# Antibody Fv designs against dihydroneopterin aldolase

The binder covered a surface made mostly of loops on dihydroneopterin aldolase from Sphingomonadales. Its heavy chain lay over a largely nonpolar patch, while its light chain met a charged region alongside.

Target sequence: MVPDRLKVRQSRILLDSLDVMTDIGFHEFEVGNPQRLLVTVEIWLEDVAPPADDDHGSAWNYDFLRSEVVRIAQERRYNLQETLVHAIFDRVAASRGVKALRVRSVKPDIYPDAAGVGVEIASYSGRSPE

Starting design: VH: DVQLQESGPSLVKPSQTLSLTCSVTGDSSSSGYWSWIRKFPGNRLEYMGYVYYDGDAGYNPSLKSRISITRDTSKNQYYLDLNSVTTEDTATYYCANGGMDYWGQGTLVTVSA VL: DIVLTQSPATLSVTPGNSVSLSCRASQSVENYLHWYQQKSHESPRLLIKAKGSRASGIPSRFSGSGSGTDFTLSINSVETEDFGMYFCQQLLSLLKTFGGGTKLEIK

This is the structural model for those sequences.
Amino acid sequence: MVPDRLKVRQSRILLDSLDVMTDIGFHEFEVGNPQRLLVTVEIWLEDVAPPADDDHGSAWNYDFLRSEVVRIAQERRYNLQETLVHAIFDRVAASRGVKALRVRSVKPDIYPDAAGVGVEIASYSGRSPE
Amino acid sequence: DVQLQESGPSLVKPSQTLSLTCSVTGDSSSSGYWSWIRKFPGNRLEYMGYVYYDGDAGYNPSLKSRISITRDTSKNQYYLDLNSVTTEDTATYYCANGGMDYWGQGTLVTVSA
Amino acid sequence: DIVLTQSPATLSVTPGNSVSLSCRASQSVENYLHWYQQKSHESPRLLIKAKGSRASGIPSRFSGSGSGTDFTLSINSVETEDFGMYFCQQLLSLLKTFGGGTKLEIK
């Protein structure tokens, strides 16, 4: 039996730093010249209970998540990273079982002295949802 | 400067596959996606599709059952395959960069028995 | 899909006069519209870039205006080398559709 202080209280799905080429940016020279983005999506699940069985039907569909992020990022151009990140957020938020959501996009190649520059939005305050 | 050149057969028989190559030279620091476009005898332009640097491609819905666009980044070449051609596929075929400011010279492909 | 409708289909003009060519989109393309010139047996030549600036080397008699769904290419004081086909193209979607074109011909 698991002690109450050690019971699982959060369950999270993570798509971490997906590398995707995107036609993004508001400068004229950026139109038609895709840039590399690193997209992260974190989904906190409403159901934190362990799976009832070891069956893929009980698991979140990672392939769906990745496919939808790629589709949204590559079906049209965007001026701002914010617009893309909100589009991804809205698409994932429509899924069942999402308690909280965080979406981040980073341009890793803009500044030689920075790891990247980007935008992050979350459905919660602080470091993690409560 | 980027230079693009289309190459391939000028005559293809009906029901065969039309295969063309776009060779890109010059400023190879450009990254992005590459497009195929065709111009019919009546001066109508049709955007056929694109391929991203990473190999992902998108196609005009009117062609999606017959078209494939691929690339070989080591050769800086981009390929068009159009299956099951008819005489209505007779056109001048162009490749172009993502910004559409650089186009190849075009290659006329005639589909005839 | 985004459909671009160009009008008129043919425009006859005497050199020295000015003309305007129309391109209308079936839905907003914001300001991501290119204008091209194509003469017989040549590749299309970019005239007006998305966001409205002239492409490199394009004479100042060419200008583009409009946003959203309605766009205009203006040619002030048409010269004999300007005759040919003119196309618009949207770049909002990655399937970058073209208009049907306008033929500019000598009157």
């Amino acid at each position: 039996m698991v002690p109450d202080r050690l019971k699982v209280r959060q369950s999270r799905i993570l798509l971490d730093s997906l590398d995707v080429m995107t036609d993004i940016g508001f400068h004229e020279f950026e139109v038609g010249n895709p840039q590399r983005l690193l997209v992260t999506v974190e989904i906190w699940l409403e159901d934190v209970a362990p799976p009832a069985d070891d069956d893929h039907g009980s698991a979140w569909n990672y392939d769906f998540l990745r496919s939808e992020v790629v589709r949204i990022a590559q079906e049209r151009r965007y001026n701002l990273q914010e617009t893309l990140v909100h589009a991804i957020f809205d698409r994932v938020a429509a899924s069942r079982g999402v308690k909280a959501l965080r979406v981040r996009s980073v341009k890793p190649d803009i500044y030689p002295d920075a790891a990247g520059v980007g935008v992050e939005i979350a459905s919660y305050s602080g470091r993690s949802p409560e | 400067d980027v230079q693009l050149q289309e190459s391939g057969p000028s005559l293809v028989k009906p029901s065969q596959t039309l295969s063309l190559t776009c060779s890109v030279t010059g400023d190879s620091s450009s990254s992005g996606y590459w497009s195929w476009i065709r111009k019919f005898p009546g001066n109508r332009l049709e955007y056929m599709g694109y391929v991203y640097y990473d190999g992902d491609a998108g196609y005009n819905p009117s062609l999606k059952s017959r078209i494939s666009i691929t690339r070989d980044t080591s050769k800086n070449q981009y390929y068009l395959d159009l299956n099951s051609v008819t005489t209505e596929d007779t056109a001048t075929y162009y490749c172009a960069n993502g910004g559409m400011d650089y186009w190849g010279q075009g290659t006329l492909v005639t589909v005839s028995a | 899909d985004i459909v671009l409708t160009q009008s008129p289909a043919t425009l006859s003009v005497t050199p020295g006069n000015s003309v305007s060519l129309s391109c209308r989109a079936s839905q907003s393309v914001e300001n991501y519209l290119h204008w091209y010139q194509q003469k017989s047996h040549e590749s299309p030549r970019l005239l007006i870039k998305a966001k409205g600036s002239r492409a490199s080397g394009i004479p100042s008699r060419f200008s583009g205006s409009g946003s959203g769904t309605d766009f205009t290419l203006s040619i002030n004081s048409v010269e004999t080398e300007d005759f040919g086909m003119y196309f618009c193209q949207q770049l909002l979607s990655l399937l970058k559709t073209f208009g049907g074109g306008t033929k500019l011909e000598i009157k």

At the start, heavy-chain tyrosines rested on target Met21, Pro34 and Gln74. Light-chain Glu30 and Lys49 formed salt bridges with target Arg76 and Glu28, respectively. Numbering runs sequentially along each chain and follows no antibody convention. Structures and outcomes alike were computed, with a model's assessment of the interface standing in for any experiment.

1. Heavy-chain Y52F was combined with light-chain Y32D/S93R. Heavy-chain Tyr52 had covered target Met21, Pro34 and Gln74. Light-chain Tyr32 had hydrogen-bonded to target Arg77 and Asn79, and Ser93 had grazed target Glu75 and Arg76. The candidate was a better predicted binder and became the baseline, the design on which further mutations were made. Phenylalanine kept the same packing, suggesting that the hydroxyl was dispensable, while aspartate formed a salt bridge with target Arg77. Either could have helped.

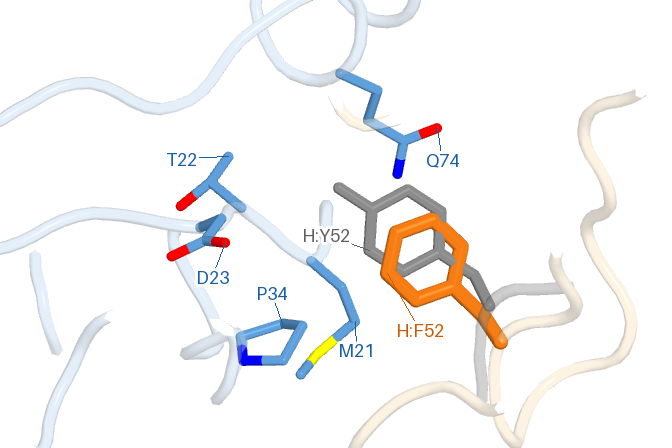
Heavy-chain Y52F is shown with the old side chain gray, the new one orange, and target residues including Met21, Pro34 and Gln74 blue. In every panel, a dashed line is a polar contact in that particular model; only those that persist from model to model count as bonds in the text.

2. Heavy-chain F52Y/Y53G altered two rings touching target Met21, and light-chain L94Y replaced a leucine lying against target Gln74 and Arg76. Predicted binding was weaker. The binder shifted, the glycine made no steady contact, and light-chain Tyr94 engaged target Glu75 instead. Reduced nonpolar packing may have outweighed the new backbone hydrogen bond there.

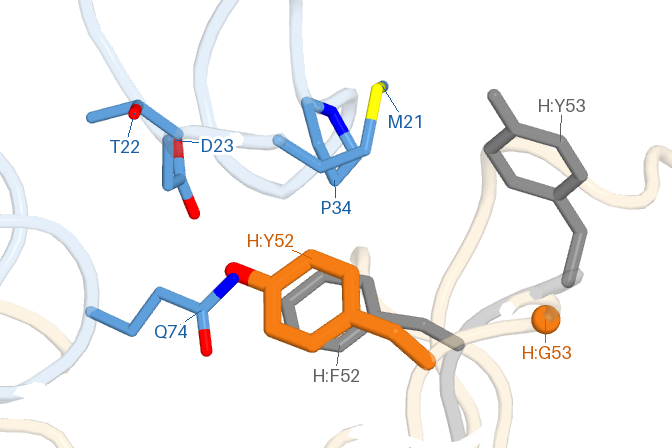
Heavy-chain F52Y/Y53G is shown beside target Met21, Pro34 and Gln74.

3. This candidate carried heavy-chain Y33W/G98D and light-chain K51H. Heavy-chain Tyr33 had rested on target Gly32 and Pro34, with heavy-chain Gly98 just reaching the former. Light-chain Lys51 had touched target Glu28 and hydrogen-bonded to target Asn79. By the model, the candidate was far less likely to bind. It could not be placed reliably, so crowding by tryptophan or an unfavorable new charge remained conjecture.

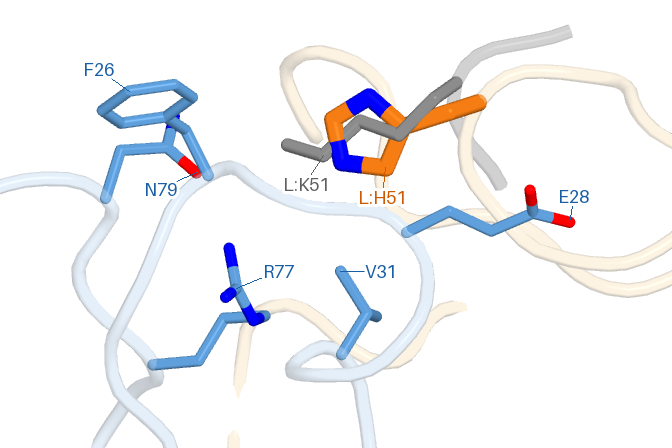
Light-chain K51H appears with target Glu28, Arg77 and Asn79.

4. Heavy-chain G32L, at the edge of target Pro34, accompanied light-chain L91G/L92S. Light-chain Leu91 had leaned on target Val31, and Leu92 had shared a backbone hydrogen bond with target Arg77. The mutations were expected to reduce affinity sharply. No dependable arrangement emerged, but removing both leucines may have stripped support from this light-chain loop.

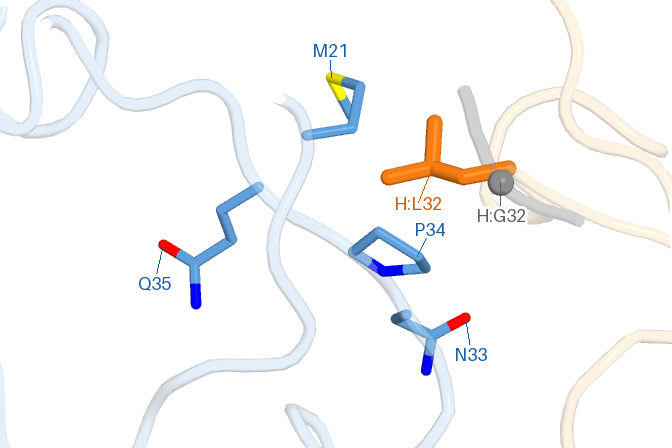
Heavy-chain G32L is laid onto the baseline pose near target Asn33 and Pro34.

5. Heavy-chain Y33F changed the ring over target Gly32 and Pro34, while light-chain L91E/L94K replaced the leucines contacting target Val31, Gln74 and Arg76. The result was a much poorer predicted binder, with uncertain placement. Putting charges at two packing positions, where they would have to shed water, was a plausible cause.

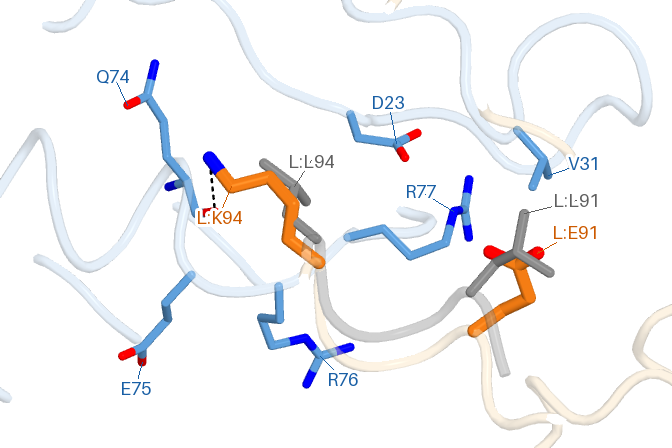
Light-chain L91E/L94K is drawn with target Val31, Gln74 and Arg76.

6. Heavy-chain S31F, on the fringe of target Met21 and Pro34, joined light-chain D32L/L91I/L92I. The light-chain residues had supplied the salt bridge and backbone bond to target Arg77, along with packing against target Val31. Predicted binding was far weaker, and the model settled on no clear complex. Leucine cannot pair with arginine's charge, and the branched isoleucines may also have strained their loop.

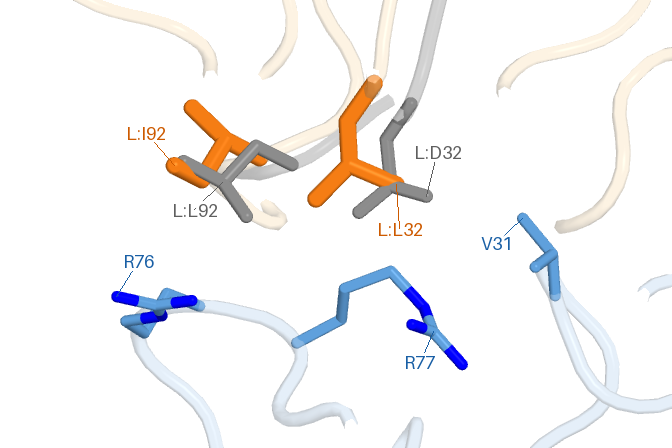
Light-chain D32L/L92I appears beside target Val31, Arg76 and Arg77.

7. Heavy-chain F52M/Y53L replaced the rings over target Met21. Light-chain E30K/R93Y changed the salt-bridge partner of target Arg76 and a peripheral arginine. The model rated this candidate much less likely to bind. Its contacts could not be trusted, although a lysine facing target Arg76 would probably turn attraction into repulsion.

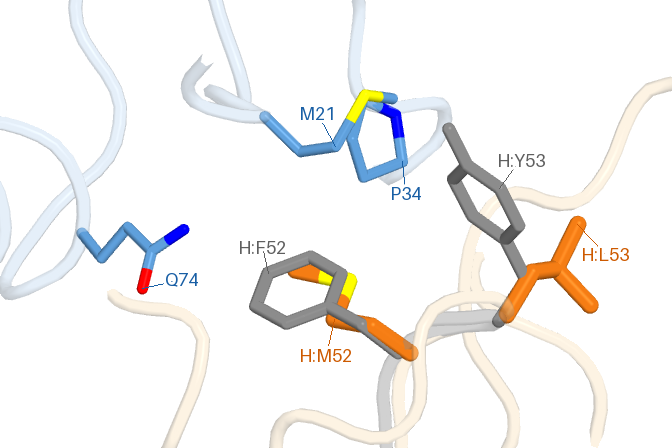
Heavy-chain F52M/Y53L is overlaid on the baseline pose with target Met21, Pro34 and Gln74.

8. In heavy-chain G32D/Y33V/Y50N/F52V, Tyr33 and Phe52 had shared the packing around target Pro34, whereas Gly32 and Tyr50 had only skimmed the target. Affinity was expected to fall. Heavy-chain Val33 still reached target Pro34, but Val52 retained only target Met21, and the other new residues made no steady contact. Valine was probably too short to span the patch.

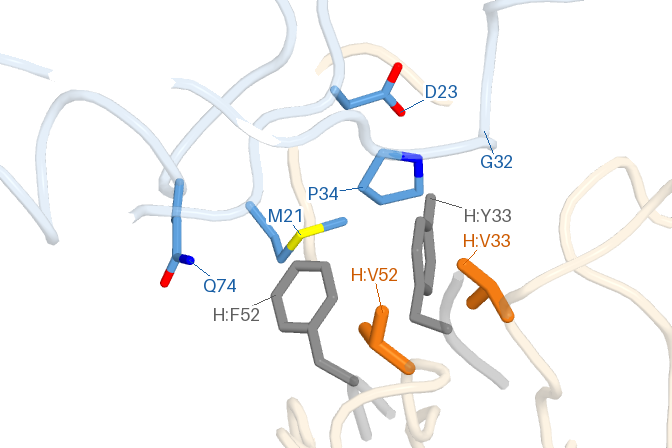
Heavy-chain Y33V/F52V is shown with target Met21, Gly32, Pro34 and Gln74.

9. Light-chain D32Q/L92Y/R93F changed two residues bonded to target Arg77 and one brushing target Glu75 and Arg76. This was a poorer predicted binder. Both new rings packed against target Arg76, and the tyrosine hydrogen-bonded to it. However, glutamine offered target Arg77 a neutral hydrogen bond in place of the salt bridge, and light-chain Leu91 lost target Val31. Those losses may have outweighed the gains.

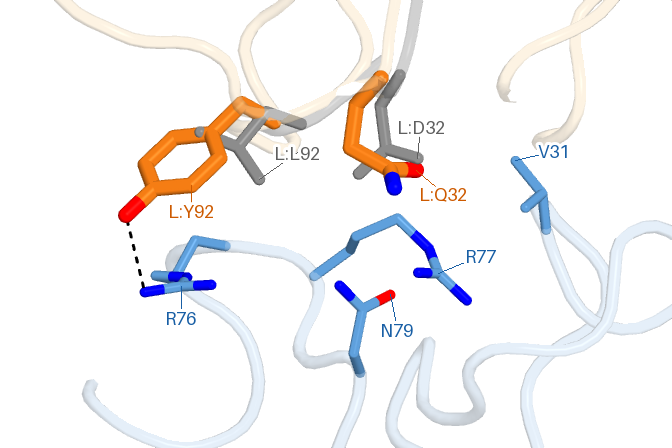
Light-chain D32Q/L92Y appears with target Val31, Arg76, Arg77 and Asn79.

10. Heavy-chain Y33L/D54N came with light-chain D32Y. Heavy-chain Tyr33 had covered target Gly32 and Pro34, heavy-chain Asp54 had lacked a steady partner, and light-chain Asp32 had paired with target Arg77. Predicted binding was stronger, and this candidate became the baseline. Leucine kept the contact with target Pro34, and asparagine just reached target Met21. The restored tyrosine hydrogen-bonded to target Arg77 and Asn79 and lay against target Val31, perhaps compensating for the salt bridge.

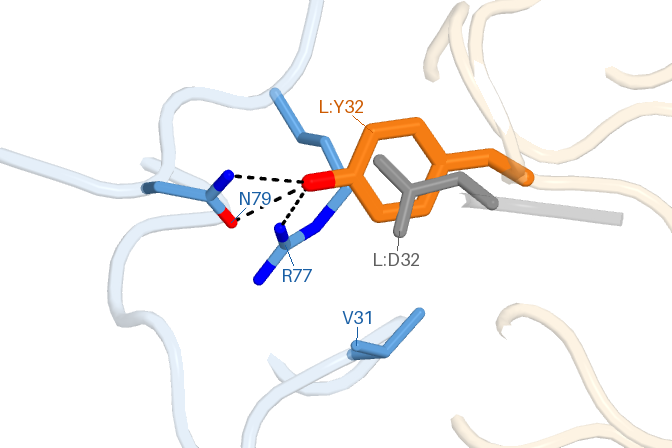
Light-chain D32Y is drawn beside target Val31, Arg77 and Asn79.

11. Heavy-chain F52Y added a hydroxyl over target Met21, Pro34 and Gln74. In light-chain Y32R/S53P, the tyrosine had hydrogen-bonded to target Arg77 and Asn79, and the serine to target Glu28. A large drop in affinity was expected, and no reliable pose was found. The new arginine may have repelled target Arg77, while proline could not supply serine's hydrogen bond.

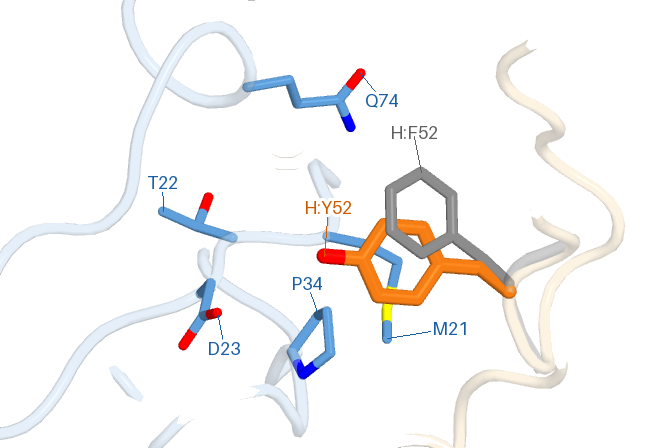
Heavy-chain F52Y is superimposed on the baseline pose near target Met21, Pro34 and Gln74.

12. Heavy-chain S30G/S31Y altered serines bordering target Asn33. Light-chain A50P/S53A replaced an alanine grazing target Glu28 and Val31 and the serine bonded to that glutamate. The candidate was a far poorer predicted binder. Neither new heavy-chain residue held a contact, the serine's hydrogen bond disappeared, and light-chain Lys51 lost its bond to the backbone of target Phe26. Disruption of this light-chain loop seemed a likely contributor.

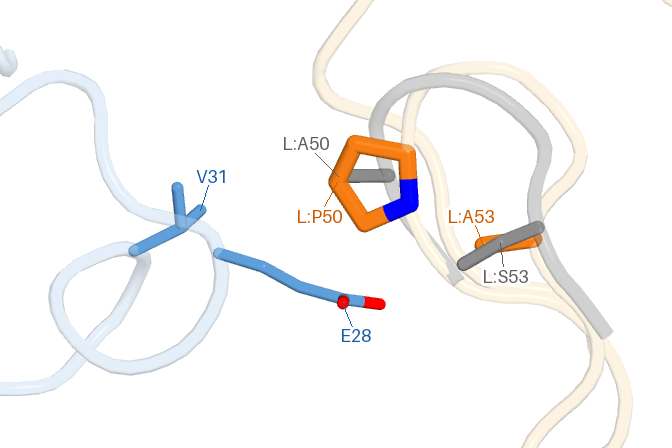
Light-chain A50P/S53A is shown with target Glu28 and Val31.

13. Heavy-chain F52L was paired with light-chain A50L/L94H. The phenylalanine had spanned target Met21, Pro34 and Gln74, the alanine had skimmed target Glu28 and Val31, and the leucine had touched target Gln74. Binding was less likely, by the model. Light-chain Leu50 gained packing and His94 kept target Gln74, but heavy-chain Leu52 no longer reached that glutamine. Losing the broad ring may have cost more than the added packing returned.

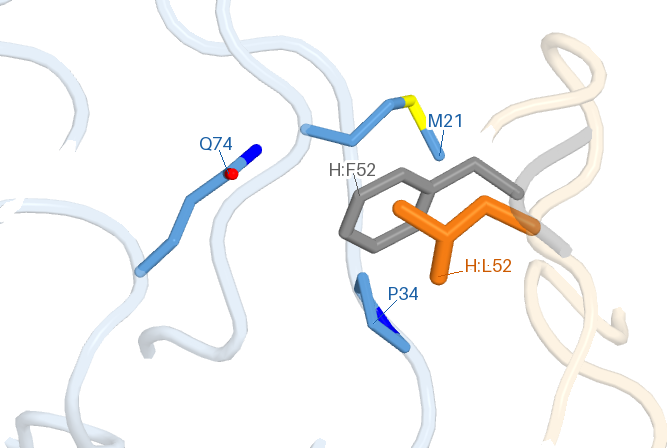
Heavy-chain F52L appears beside target Met21, Pro34 and Gln74.

14. Light-chain Y32G/L91Y/L92Y/R93K changed the residues around target Arg76 and Arg77, including the tyrosine that also reached target Val31 and Asn79. Predicted binding weakened greatly. The geometry was unresolved, but glycine presumably left a gap that the new tyrosines could not fill.

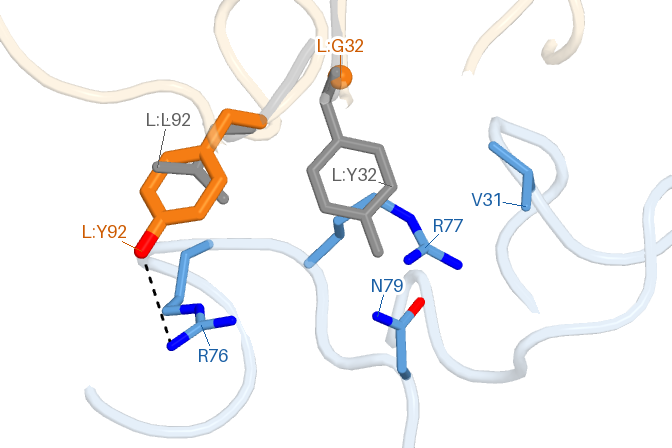
Light-chain Y32G/L92Y is drawn with target Val31, Arg76, Arg77 and Asn79.

15. Heavy-chain L33Y/F52Y restored the original tyrosines at two positions touching target Pro34, and light-chain L94K replaced the leucine against target Gln74. This combination was expected to reduce affinity severely and gave no trustworthy pose. Because both tyrosines had been accommodated in the starting complex, suspicion fell on the lysine, also present in candidate 5, though it was never tested alone.

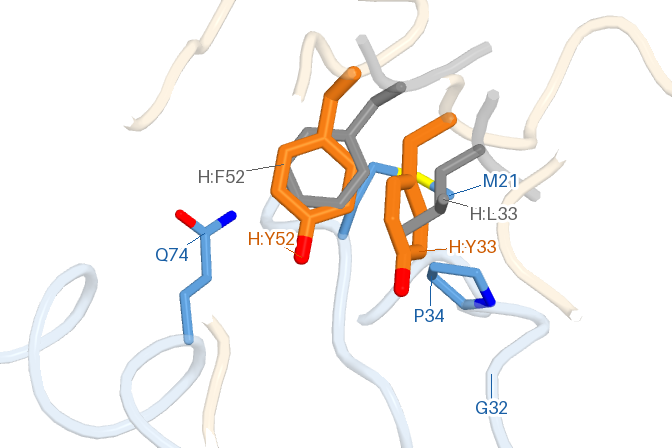
Heavy-chain L33Y/F52Y is shown near target Met21, Gly32, Pro34 and Gln74.

16. Heavy-chain L33M/G58A accompanied light-chain Y32D/L92H. Heavy-chain Leu33 had touched target Pro34, while Gly58 had no steady contact. Both light-chain residues had hydrogen-bonded to target Arg77. The candidate was a better predicted binder and was adopted as the baseline. Methionine and histidine preserved their predecessors' contacts, and aspartate restored the salt bridge. Light-chain Ala50 and Leu91 now packed against target Val31, and light-chain Leu94 against target Arg76, suggesting a closer overall fit.

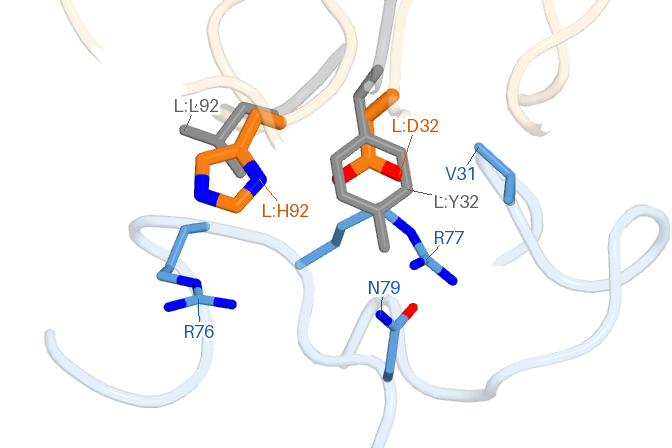
Light-chain Y32D/L92H appears with target Val31, Arg76, Arg77 and Asn79.

17. Heavy-chain G99S, at the margin of target Val31, Gly32 and Asn33, joined light-chain D32F/L94F. The aspartate had paired with target Arg77, and the leucine had lain against target Gln74 and Arg76. Predicted binding was much weaker. Both rings packed more widely, with light-chain Phe94 extending to target Thr22 and Asp23, but the salt bridge was gone. Extra surface apparently could not replace a polar partner for the arginine.

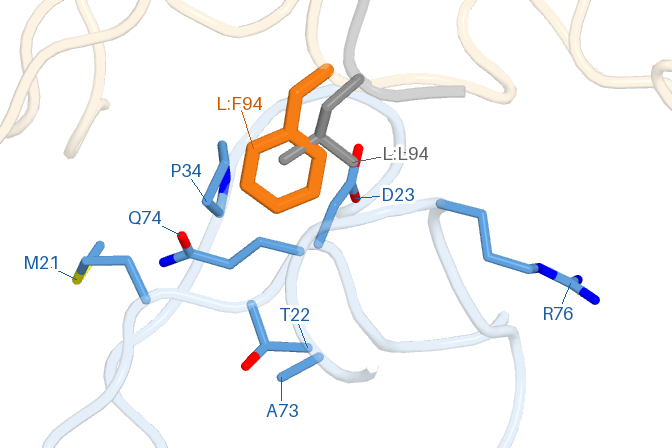
Light-chain L94F is drawn beside target Thr22, Asp23, Gln74 and Arg76.

Candidate 16 was the best design overall and a far better predicted binder than the start, although confidence in its modelled interface was only moderate. It carried heavy-chain Y33M/Y52F/D54N/G58A and light-chain Y32D/L92H/S93R.

Final design: VH: DVQLQESGPSLVKPSQTLSLTCSVTGDSSSSGMWSWIRKFPGNRLEYMGYVFYNGDAAYNPSLKSRISITRDTSKNQYYLDLNSVTTEDTATYYCANGGMDYWGQGTLVTVSA VL: DIVLTQSPATLSVTPGNSVSLSCRASQSVENDLHWYQQKSHESPRLLIKAKGSRASGIPSRFSGSGSGTDFTLSINSVETEDFGMYFCQQLHRLLKTFGGGTKLEIK

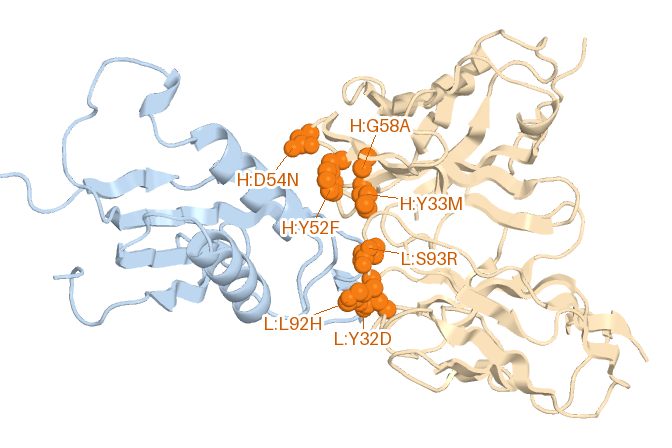
The final complex is shown with the target pale blue, the binder pale orange, and side chains that differ from the start as orange spheres.

Because mutations always came in groups, the preferences at each position were inferences. On the heavy chain, the predictions favored phenylalanine at position 52, spanning target Met21, Pro34 and Gln74, and a flexible nonpolar methionine or leucine at position 33 against target Pro34.

On the light chain, they favored aspartate or tyrosine at position 32, offering target Arg77 either a charge partner or a hydrogen-bonding ring. They also favored leucine or histidine at position 92, bonded through its backbone to the same arginine, and leucines at positions 91 and 94 against target Val31 and Gln74. Every baseline kept light-chain Glu30 for target Arg76, and light-chain Lys49 and Ser53 for target Glu28.

The predictions disfavored combinations that shrank heavy-chain Phe52, charged or enlarged light-chain Leu91 or Leu94, put proline in the loop facing target Glu28, or placed a positive charge at light-chain position 30 or 32. Added bulk did not improve predicted binding when it came at the expense of the established packing and polar pairings.